Designing a minibinder against a flavodoxin-like protein

The target is a flavodoxin-like domain-containing protein from Spirochaetota, possibly just one domain of it.

Target sequence: MRIGISALGHTKLSHLAETVRKSFAELGNDAVVVMDSPYSLGAYDFLIFMTEPKGLFGGLLTSVPQQLAKQEGLIGKRCLAMVRKSGLRSGHTLRKFMEALEHEGLVVVQAELFPDVKAAVRIALTAPLRRG

Starting binder, 83 residues: NEYHGLSPEERAALRETDLLWRLRMALIDFEDFPEDVEDLVEKAARDPGGPPPEEVARIVDRSFRLFVAEIEETIAQLRAVRA

Computed backbone of the complex, before any changes:
């Protein structure tokens, strides 16, 4: 099982992504933080996406769909979607994030808001990595 | 149309599922609103360069209007799909 971890949208979530990777590594899981091209997100067996709201009203960073559109091999790929709880409409951001991921053919198996790093790690480590 | 190849009944079911998910996300924001407002007020009070109280009030009011409007629109669209 190769796990790809991607913080989308030019966010300040790089430290969180690395913390999640380290937590998977401590459990013996093969996890990689995918920062940028040339490595395709489609090369991983399970994807963990994280982002944060644009502003206080639940917007989605426009760079999120732009970054996804550059990727290949996403159709049918299973993923976890996580949004950092911020501002007043993070649930709206989560909905838009799921829509952007599904637009690329990804299968969002779980979608969560997280208030802090501890919650994000817990959500990631308990994600349904395997179908059954 | 990304739903091509589906029957009218299948398209309506997918549309309804999407609208219910949209409603759930808006209701999460509504349910969290008091706690989110308290957090915003506290953070603004601690930030010397942050928004003053009257601007915080406008931000809160705008956000409330947005999720109420989204809930109402989503319910209206659900009625249209089921009609």
């Amino acid at each position: 099982m190769r796990i790809g971890i991607s913080a989308l949208g030019h966010t300040k979530l790089s430290h969180l992504a690395e913390t999640v990777r380290k937590s998977f590594a401590e459990l013996g899981n093969d996890a990689v933080v995918v920062m940028d091209s040339p490595y395709s997100l489609g090369a991983y067996d399970f994807l963990i996406f994280m982002t944060e709201p644009k502003g206080l009203f639940g917007g989605l960073l426009t760079s999120v769909p732009q970054q996804l559109a550059k990727q290949e091999g996403l159709i049918g790929k299973r993923c976890l979607a996580m949004v950092r709880k911020s501002g007043l409409r993070s649930g709206h951001t989560l909905r838009k994030f799921m829509e952007a991921l599904e637009h690329e053919g990804l299968v969002v198996v779980q979608a969560e808001l997280f208030p802090d790093v501890k919650a994000a790690v817990r959500i990631a480590l308990t994600a349904p990595l395997r179908r059954g | 149309n990304e739903y091509h190849g589906l029957s009218p009944e299948e398209r309506a079911a997918l549309r309804e599922t999407d609208l219910l998910w949209r409603l759930r996300m808006a209701l999460i924001d509504f349910e969290d609103f008091p706690e989110d407002v308290e957090d915003l007020v506290e953070k603004a009070a601690r930030d010397p360069g942050g928004p003053p109280p009257e601007e915080v009030a406008r931000i809160v009011d705008r956000s409330f209007r947005l999720f109420v409007a989204e809930i109402e629109e989503t319910i209206a669209q659900l009625r249209a799909v089921r009609a």

The target's site includes one loop carrying Leu56 and Phe57, and another running from Lys85 to Arg89. The second leads into a helix that begins at Ser90 and presents His92, Leu94, Arg95 and Met98. The binder faces this surface with two helices. Every structure and outcome here is computed, not measured.

Each step mutates the incumbent, the best design so far. Mutated residues belong to the binder, and the residues they touch belong to the target.

Q: Asp29, in helix 1, hydrogen-bonds to the backbone of Ser90, Gly91 and His92. Glu70, in helix 2, forms salt bridges with Arg89 and Arg95 and a hydrogen bond with His92. Would Asp29→Pro with Glu70→Leu tighten or loosen the predicted grip?

A: Loosen it. No reliable pose emerges. Both acids are gone and proline may distort the helix, but this step cannot separate those effects.

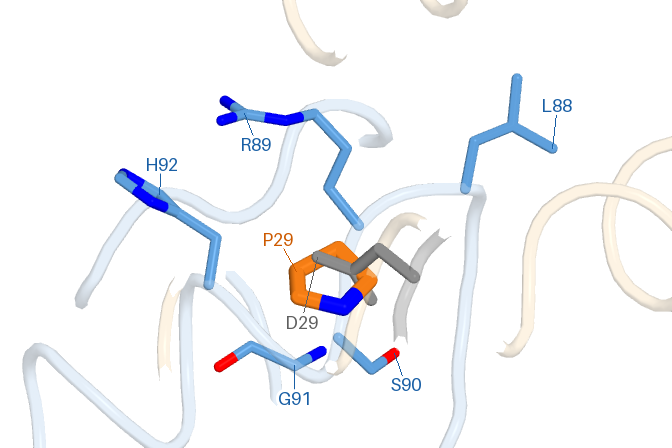
Asp29→Pro is overlaid on the earlier pose near target Ser90, Gly91 and His92, with the old side chain gray, the new one orange and target residues blue. The close-ups each come from a single predicted structure, whose polar contacts are dashed; only those that persist from model to model count as bonds in the text.

Q: Does Asp29→Ile, replacing that backbone-binding acid alone, reduce predicted binding?

A: Yes, it reduces it, and the binder's placement becomes uncertain. Aspartate probably caps the exposed NH groups at the start of the target helix, which a hydrocarbon side chain cannot do.

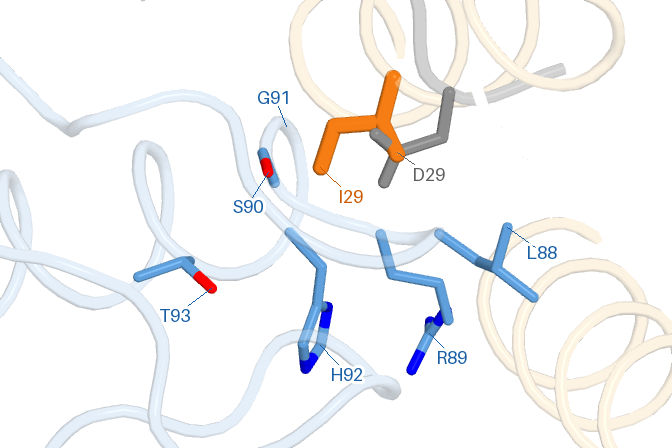
Asp29→Ile is overlaid on the earlier pose beside target Leu88 through Thr93.

Q: Should I expect Asp29→Thr, a polar replacement facing the same backbone, to leave binding intact or change it?

A: Expect a change for the worse, with no dependable pose. Threonine can hydrogen-bond, but likely lacks the charge and reach needed here.

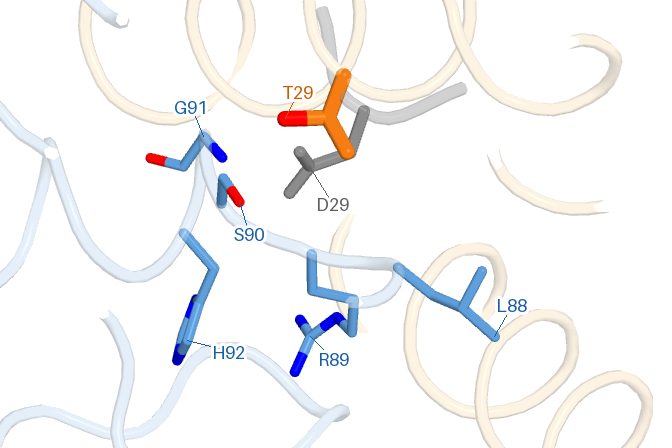
Asp29→Thr is overlaid on the earlier pose beside target Leu88 through His92.

Q: Leu40, in helix 1, only grazes Leu88. Is Leu40→Val a gain, a loss or neutral for binding?

A: A predicted loss. The pose is unresolved, and so faint an original contact does not explain why.

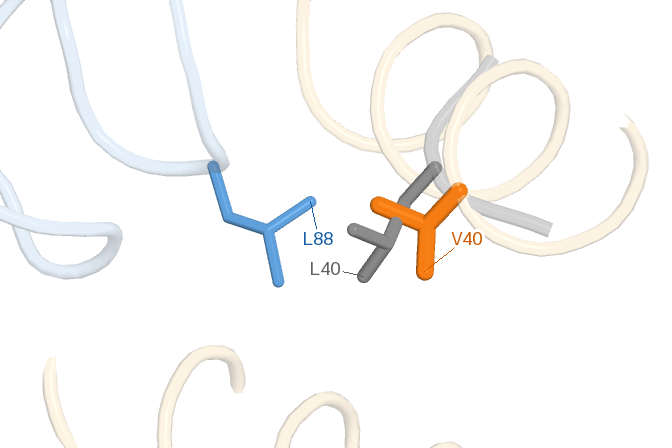
Leu40→Val is overlaid on the earlier pose beside target Leu88.

Q: Arg22, in helix 1, lies against the similarly charged Arg95, a salt-bridge partner of Glu70. What does Arg22→Leu with Glu70→Leu do to binding?

A: It impairs modelled binding and leaves no clear pose. Losing the salt bridges may outweigh any relief from repulsion.

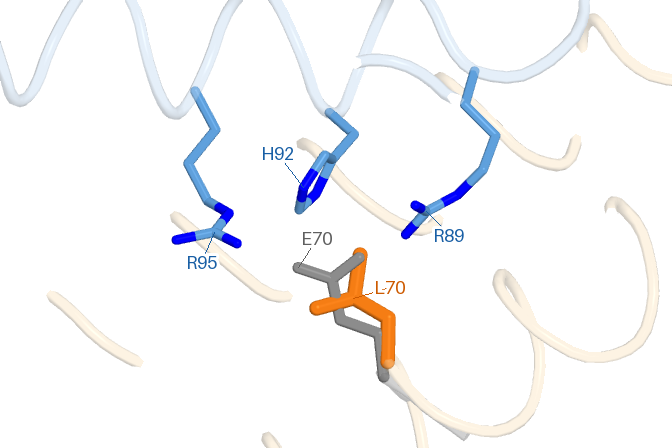
Glu70→Leu is overlaid on the earlier pose near target Arg89, His92 and Arg95.

Q: Asp36, in helix 1, pairs with Lys85 and touches Leu88. Would Asp36→Val, together with Glu70→Ser opposite the arginines, be worth keeping?

A: No, predicted binding declines, and the placement is unreliable. Each mutation removes an acid facing positive charge, so either could be responsible.

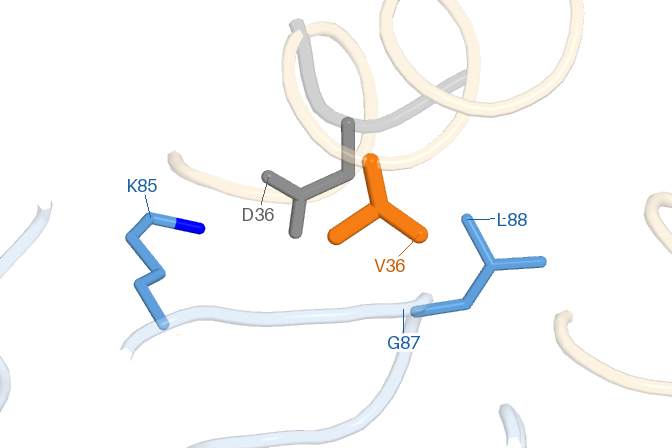
Asp36→Val is overlaid on the earlier pose near target Lys85, Gly87 and Leu88.

Q: Would Glu70→Gln alone, keeping a similar shape beside Arg89, His92 and Arg95, tighten or loosen the grip?

A: Loosen it, in the prediction, with no settled pose. Glutamine can still hydrogen-bond, which suggests that the negative charge matters.

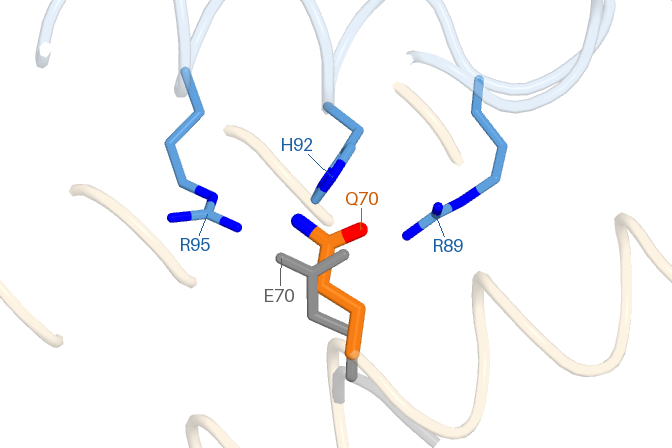
Glu70→Gln is overlaid on the earlier pose near target Arg89, His92 and Arg95.

Q: Met25, in helix 1, rests against Leu94 and Arg95. Does Met25→Asn reduce binding?

A: Yes, computed binding falls and the pose is uncertain. Short, polar asparagine probably cannot cover the surface that methionine reaches.

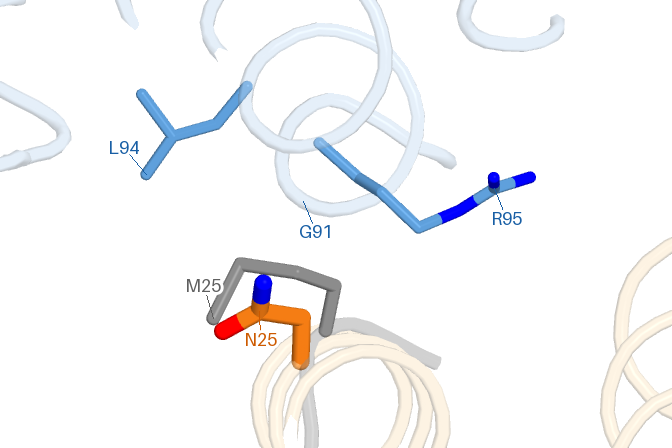
Met25→Asn is overlaid on the earlier pose near target Gly91, Leu94 and Arg95.

Q: The start remains the incumbent, with Arg22 against Arg95 and Leu40 brushing Leu88. Should I expect Arg22→Tyr with Leu40→Val to leave binding intact or change it?

A: Expect a large change for the better, and both mutations carry forward. Tyr22 lies against Arg95 and hydrogen-bonds to Glu102, while Val40 nestles among Leu56, Gly87 and Leu88. In helix 2, binder Arg62 and Ser63 leave Phe57, and Ser63 meets Arg89. Since Leu40→Val alone fares worse, tyrosine makes the difference, plausibly by removing repulsion while preserving packing. Whether valine helps alongside it is untested.

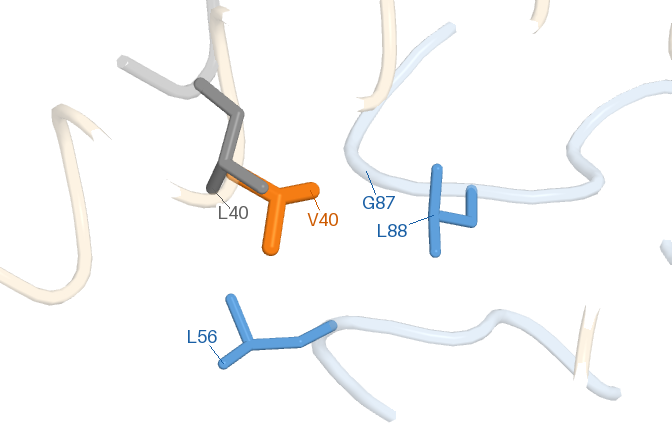
Leu40→Val is shown with target Leu56, Gly87 and Leu88.

Q: Phe33, in helix 1, leans on Leu88. Is Phe33→Gln a gain, a loss or neutral?

A: A large predicted loss, without a trustworthy pose. A polar amide is probably a poor substitute for the ring covering that leucine.

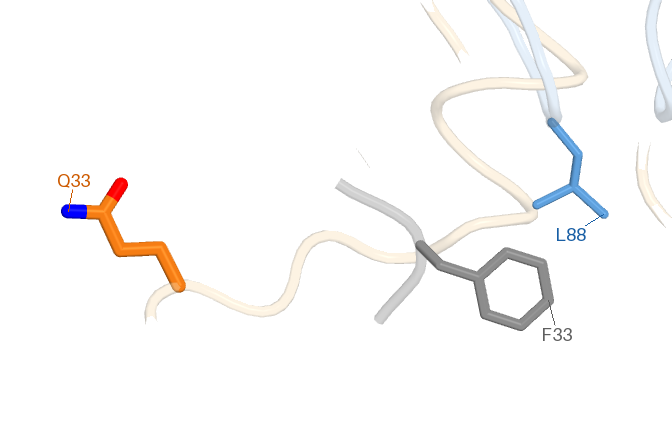
Phe33→Gln is overlaid on the earlier pose beside target Leu88.

Q: Glu70 still engages Arg89, His92 and Arg95. What does Glu70→Arg do to binding?

A: It impairs predicted binding. Arg70 touches Arg95, but the salt bridges and the His92 bond vanish. Attraction has presumably become repulsion.

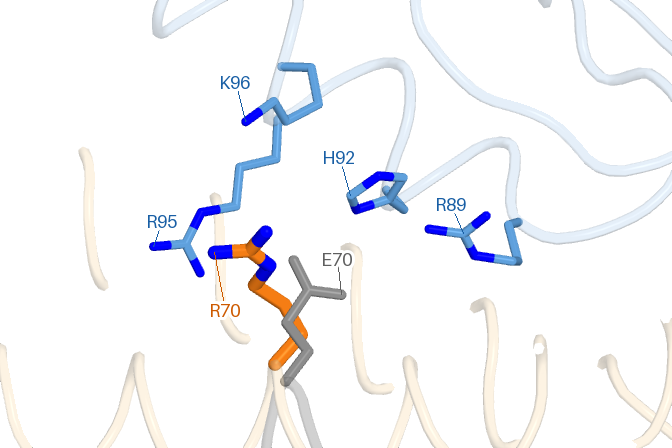
Glu70→Arg is shown with target Arg89, His92, Arg95 and Lys96.

Q: Asp29 holds the start of the target helix, and Leu66, in helix 2, contacts Arg89. Would Asp29→His with Leu66→Lys be worth keeping?

A: No, modelled binding declines sharply, and the pose is unresolved. Histidine may spoil the cap and lysine may repel Arg89, in unknown proportions.

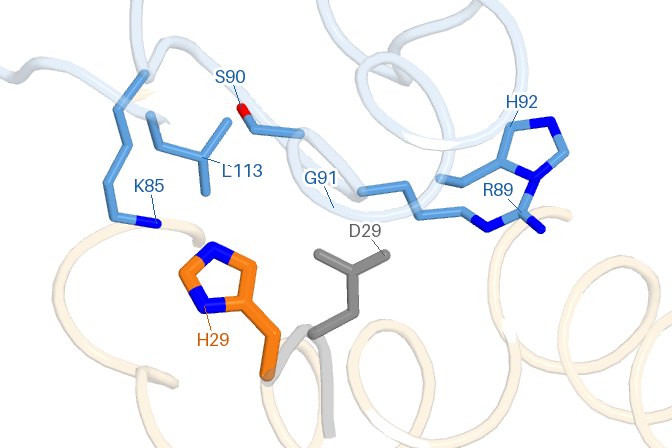
Asp29→His is overlaid on the earlier pose near target Lys85 and Arg89 through His92.

Q: Would Leu66→Glu, exchanging the leucine against Arg89 for an acid, tighten or loosen the predicted grip?

A: Loosen it greatly. No convincing pose appears, despite the opposite charges. This position seems to need nonpolar contact, perhaps with the arginine's hydrocarbon stem.

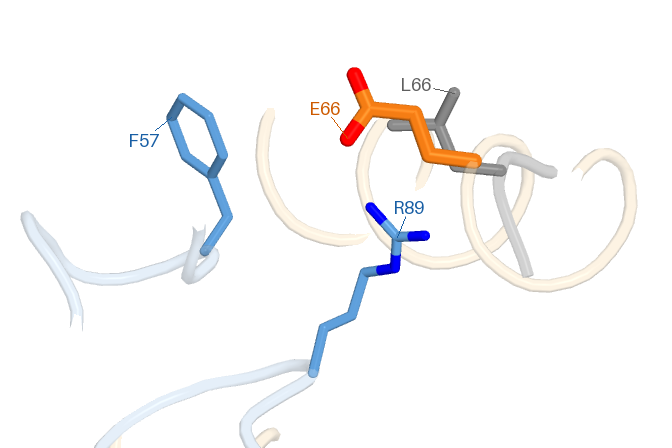
Leu66→Glu is overlaid on the earlier pose near target Phe57 and Arg89.

Q: Tyr22 engages Arg95 and Glu102, while Met25 now touches Gly91 and Leu94. Does Tyr22→Glu with Met25→Val reduce binding?

A: Yes, it greatly reduces predicted binding. Glu22 still touches Arg95 but loses the Glu102 bond, and Val25 keeps only Gly91. Either loss could matter, and new helix 2 contacts with Leu56 and Phe57 apparently do not compensate.

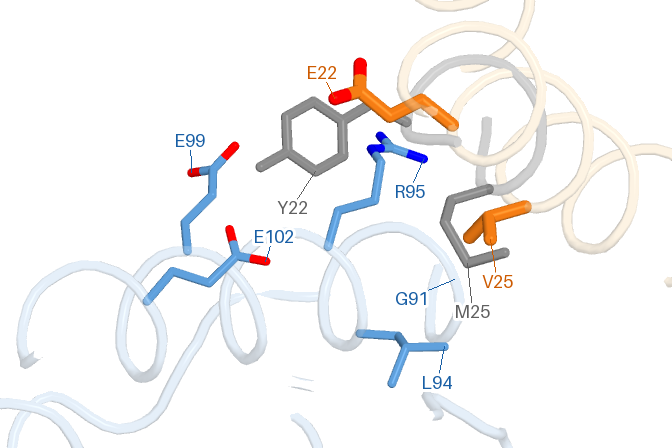
Met25→Val and Tyr22→Glu are shown with target Gly91, Leu94, Arg95, Glu99 and Glu102.

Q: Should I expect Glu70→Tyr, placing a ring beside Arg89, His92 and Arg95, to leave binding intact or change it?

A: Expect a change for the worse. Tyr70 touches and hydrogen-bonds to Arg95, but neither it nor binder Leu66 holds Arg89. Neutral contacts seem unable to replace the salt bridges.

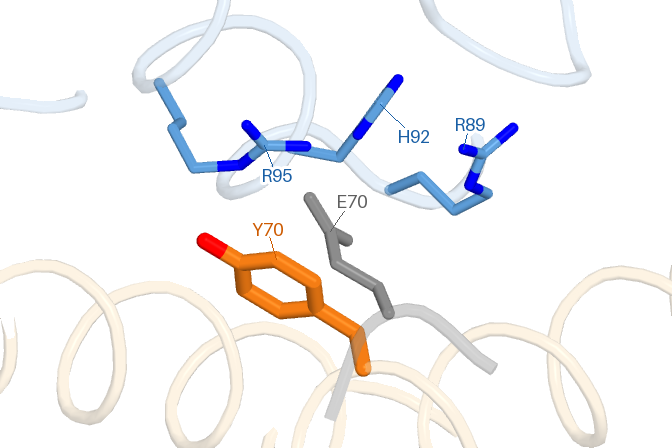
Glu70→Tyr is shown with target Arg89, His92 and Arg95.

Q: Tyr22 sits against Arg95, and Val60, in helix 2, scarcely reaches Leu88. Is Tyr22→Lys with Val60→Tyr a gain, a loss or neutral?

A: A large computed loss, with uncertain placement. Lysine returns positive charge beside Arg95, and the bulky Tyr60 might crowd its neighbours. Either could be the cause.

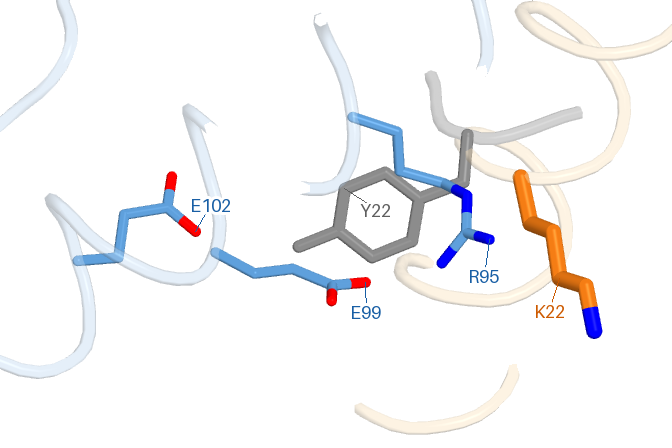
Tyr22→Lys is shown with target Arg95, Glu99 and Glu102.

Q: Met25 covers Gly91 and Leu94, and Asp36 pairs with Lys85. What does Met25→Gln with Asp36→Asn do to binding?

A: It severely impairs predicted binding. Gln25 keeps Gly91 but misses Leu94, while Asn36 touches Leu88 and forms no salt bridge. Lost packing and lost charge may both contribute.

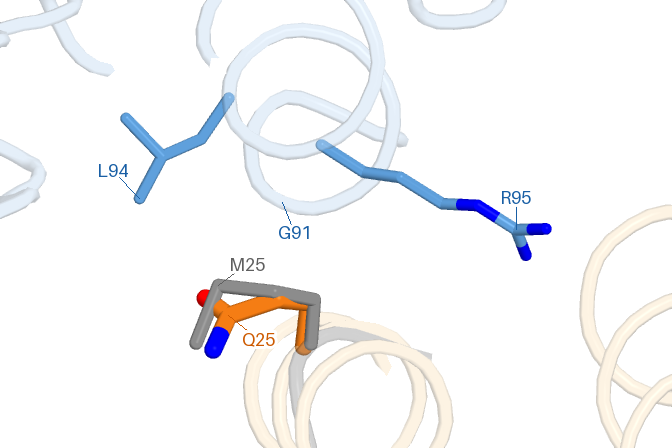
Met25→Gln is shown with target Gly91, Leu94 and Arg95.

Q: Ile59, in helix 2, rests on Phe57. Would Ile59→Glu be worth keeping?

A: Yes, predicted binding improves, and the mutation joins the incumbent. Glu59 still touches Phe57, which now also meets Pro51 in the binder's loop. That added contact may help, though the contacts reveal no role for the new charge.

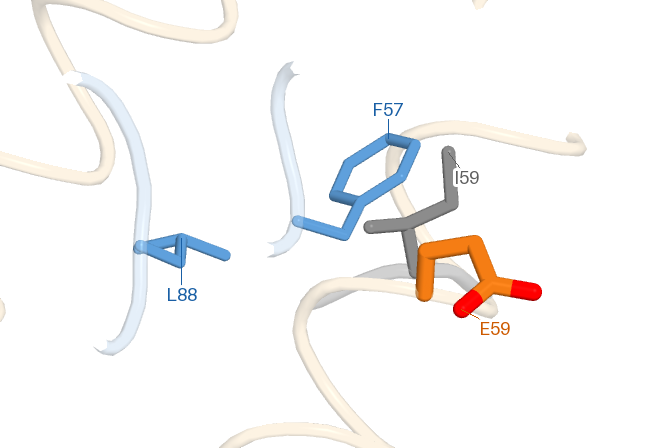
Ile59→Glu is shown with target Phe57 and Leu88.

Q: Phe67, in helix 2, only skims Arg89. Would Phe67→Ile tighten or loosen the modelled grip?

A: Tighten it greatly, giving a new incumbent. Ile67 settles against Arg89, and binder Lys43 gains a hydrogen bond to Ser86. The smaller side chain may let the binder sit closer to the target loop.

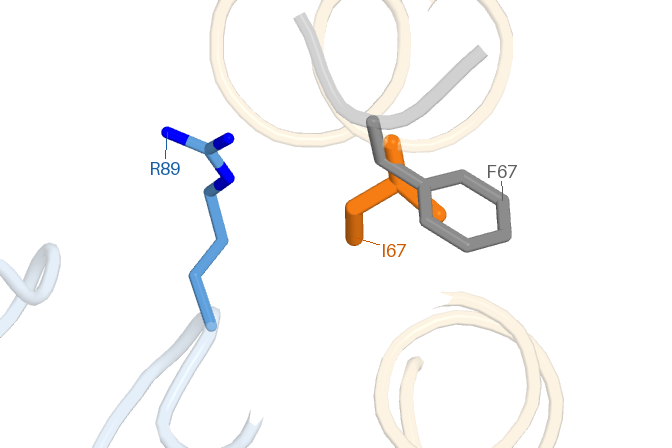
Phe67→Ile is shown with target Arg89.

The best design overall carries Arg22→Tyr, Leu40→Val, Ile59→Glu and Phe67→Ile. It ranks far above the start in predicted binding, and its interface is modelled with confidence.

Final sequence: NEYHGLSPEERAALRETDLLWYLRMALIDFEDFPEDVEDVVEKAARDPGGPPPEEVAREVDRSFRLIVAEIEETIAQLRAVRA

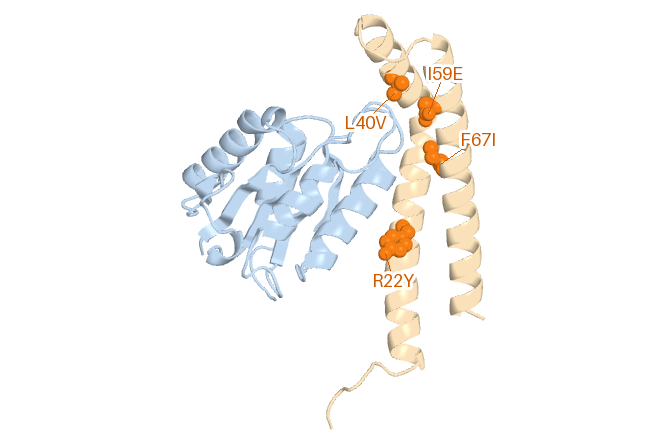
The final complex shows the target in pale blue and the binder in pale orange, with side chains that differ from the start as orange spheres.

What does this target want from a binder? The predictions favor well-placed acids: Asp29 at the start of the target helix, and Glu70 beside Arg89 and His92. Binder Asp32 and Asp36 also pair with Lys85, although neither is tested alone.

Around these acids, they favor nonpolar packing: binder Met25 on Leu94, Phe33 on Leu88, and Leu66 and Ile67 along Arg89. Binder Trp21, never varied, covers Leu94, Arg95, Met98 and Ala111. Tyr22 suits the place beside Arg95, even though its Glu102 bond is absent from the final model. At the other end, binder Val40, Pro51 and Glu59 gather around Phe57, with Val40 favored only in company with Tyr22.

The predictions argue against replacing the acids at binder positions 29 and 70, putting polar side chains at 25, 33 or 66, and probably placing positive charge beside target Arg95. Even next to an arginine, an acid is disfavored where it displaces useful nonpolar packing.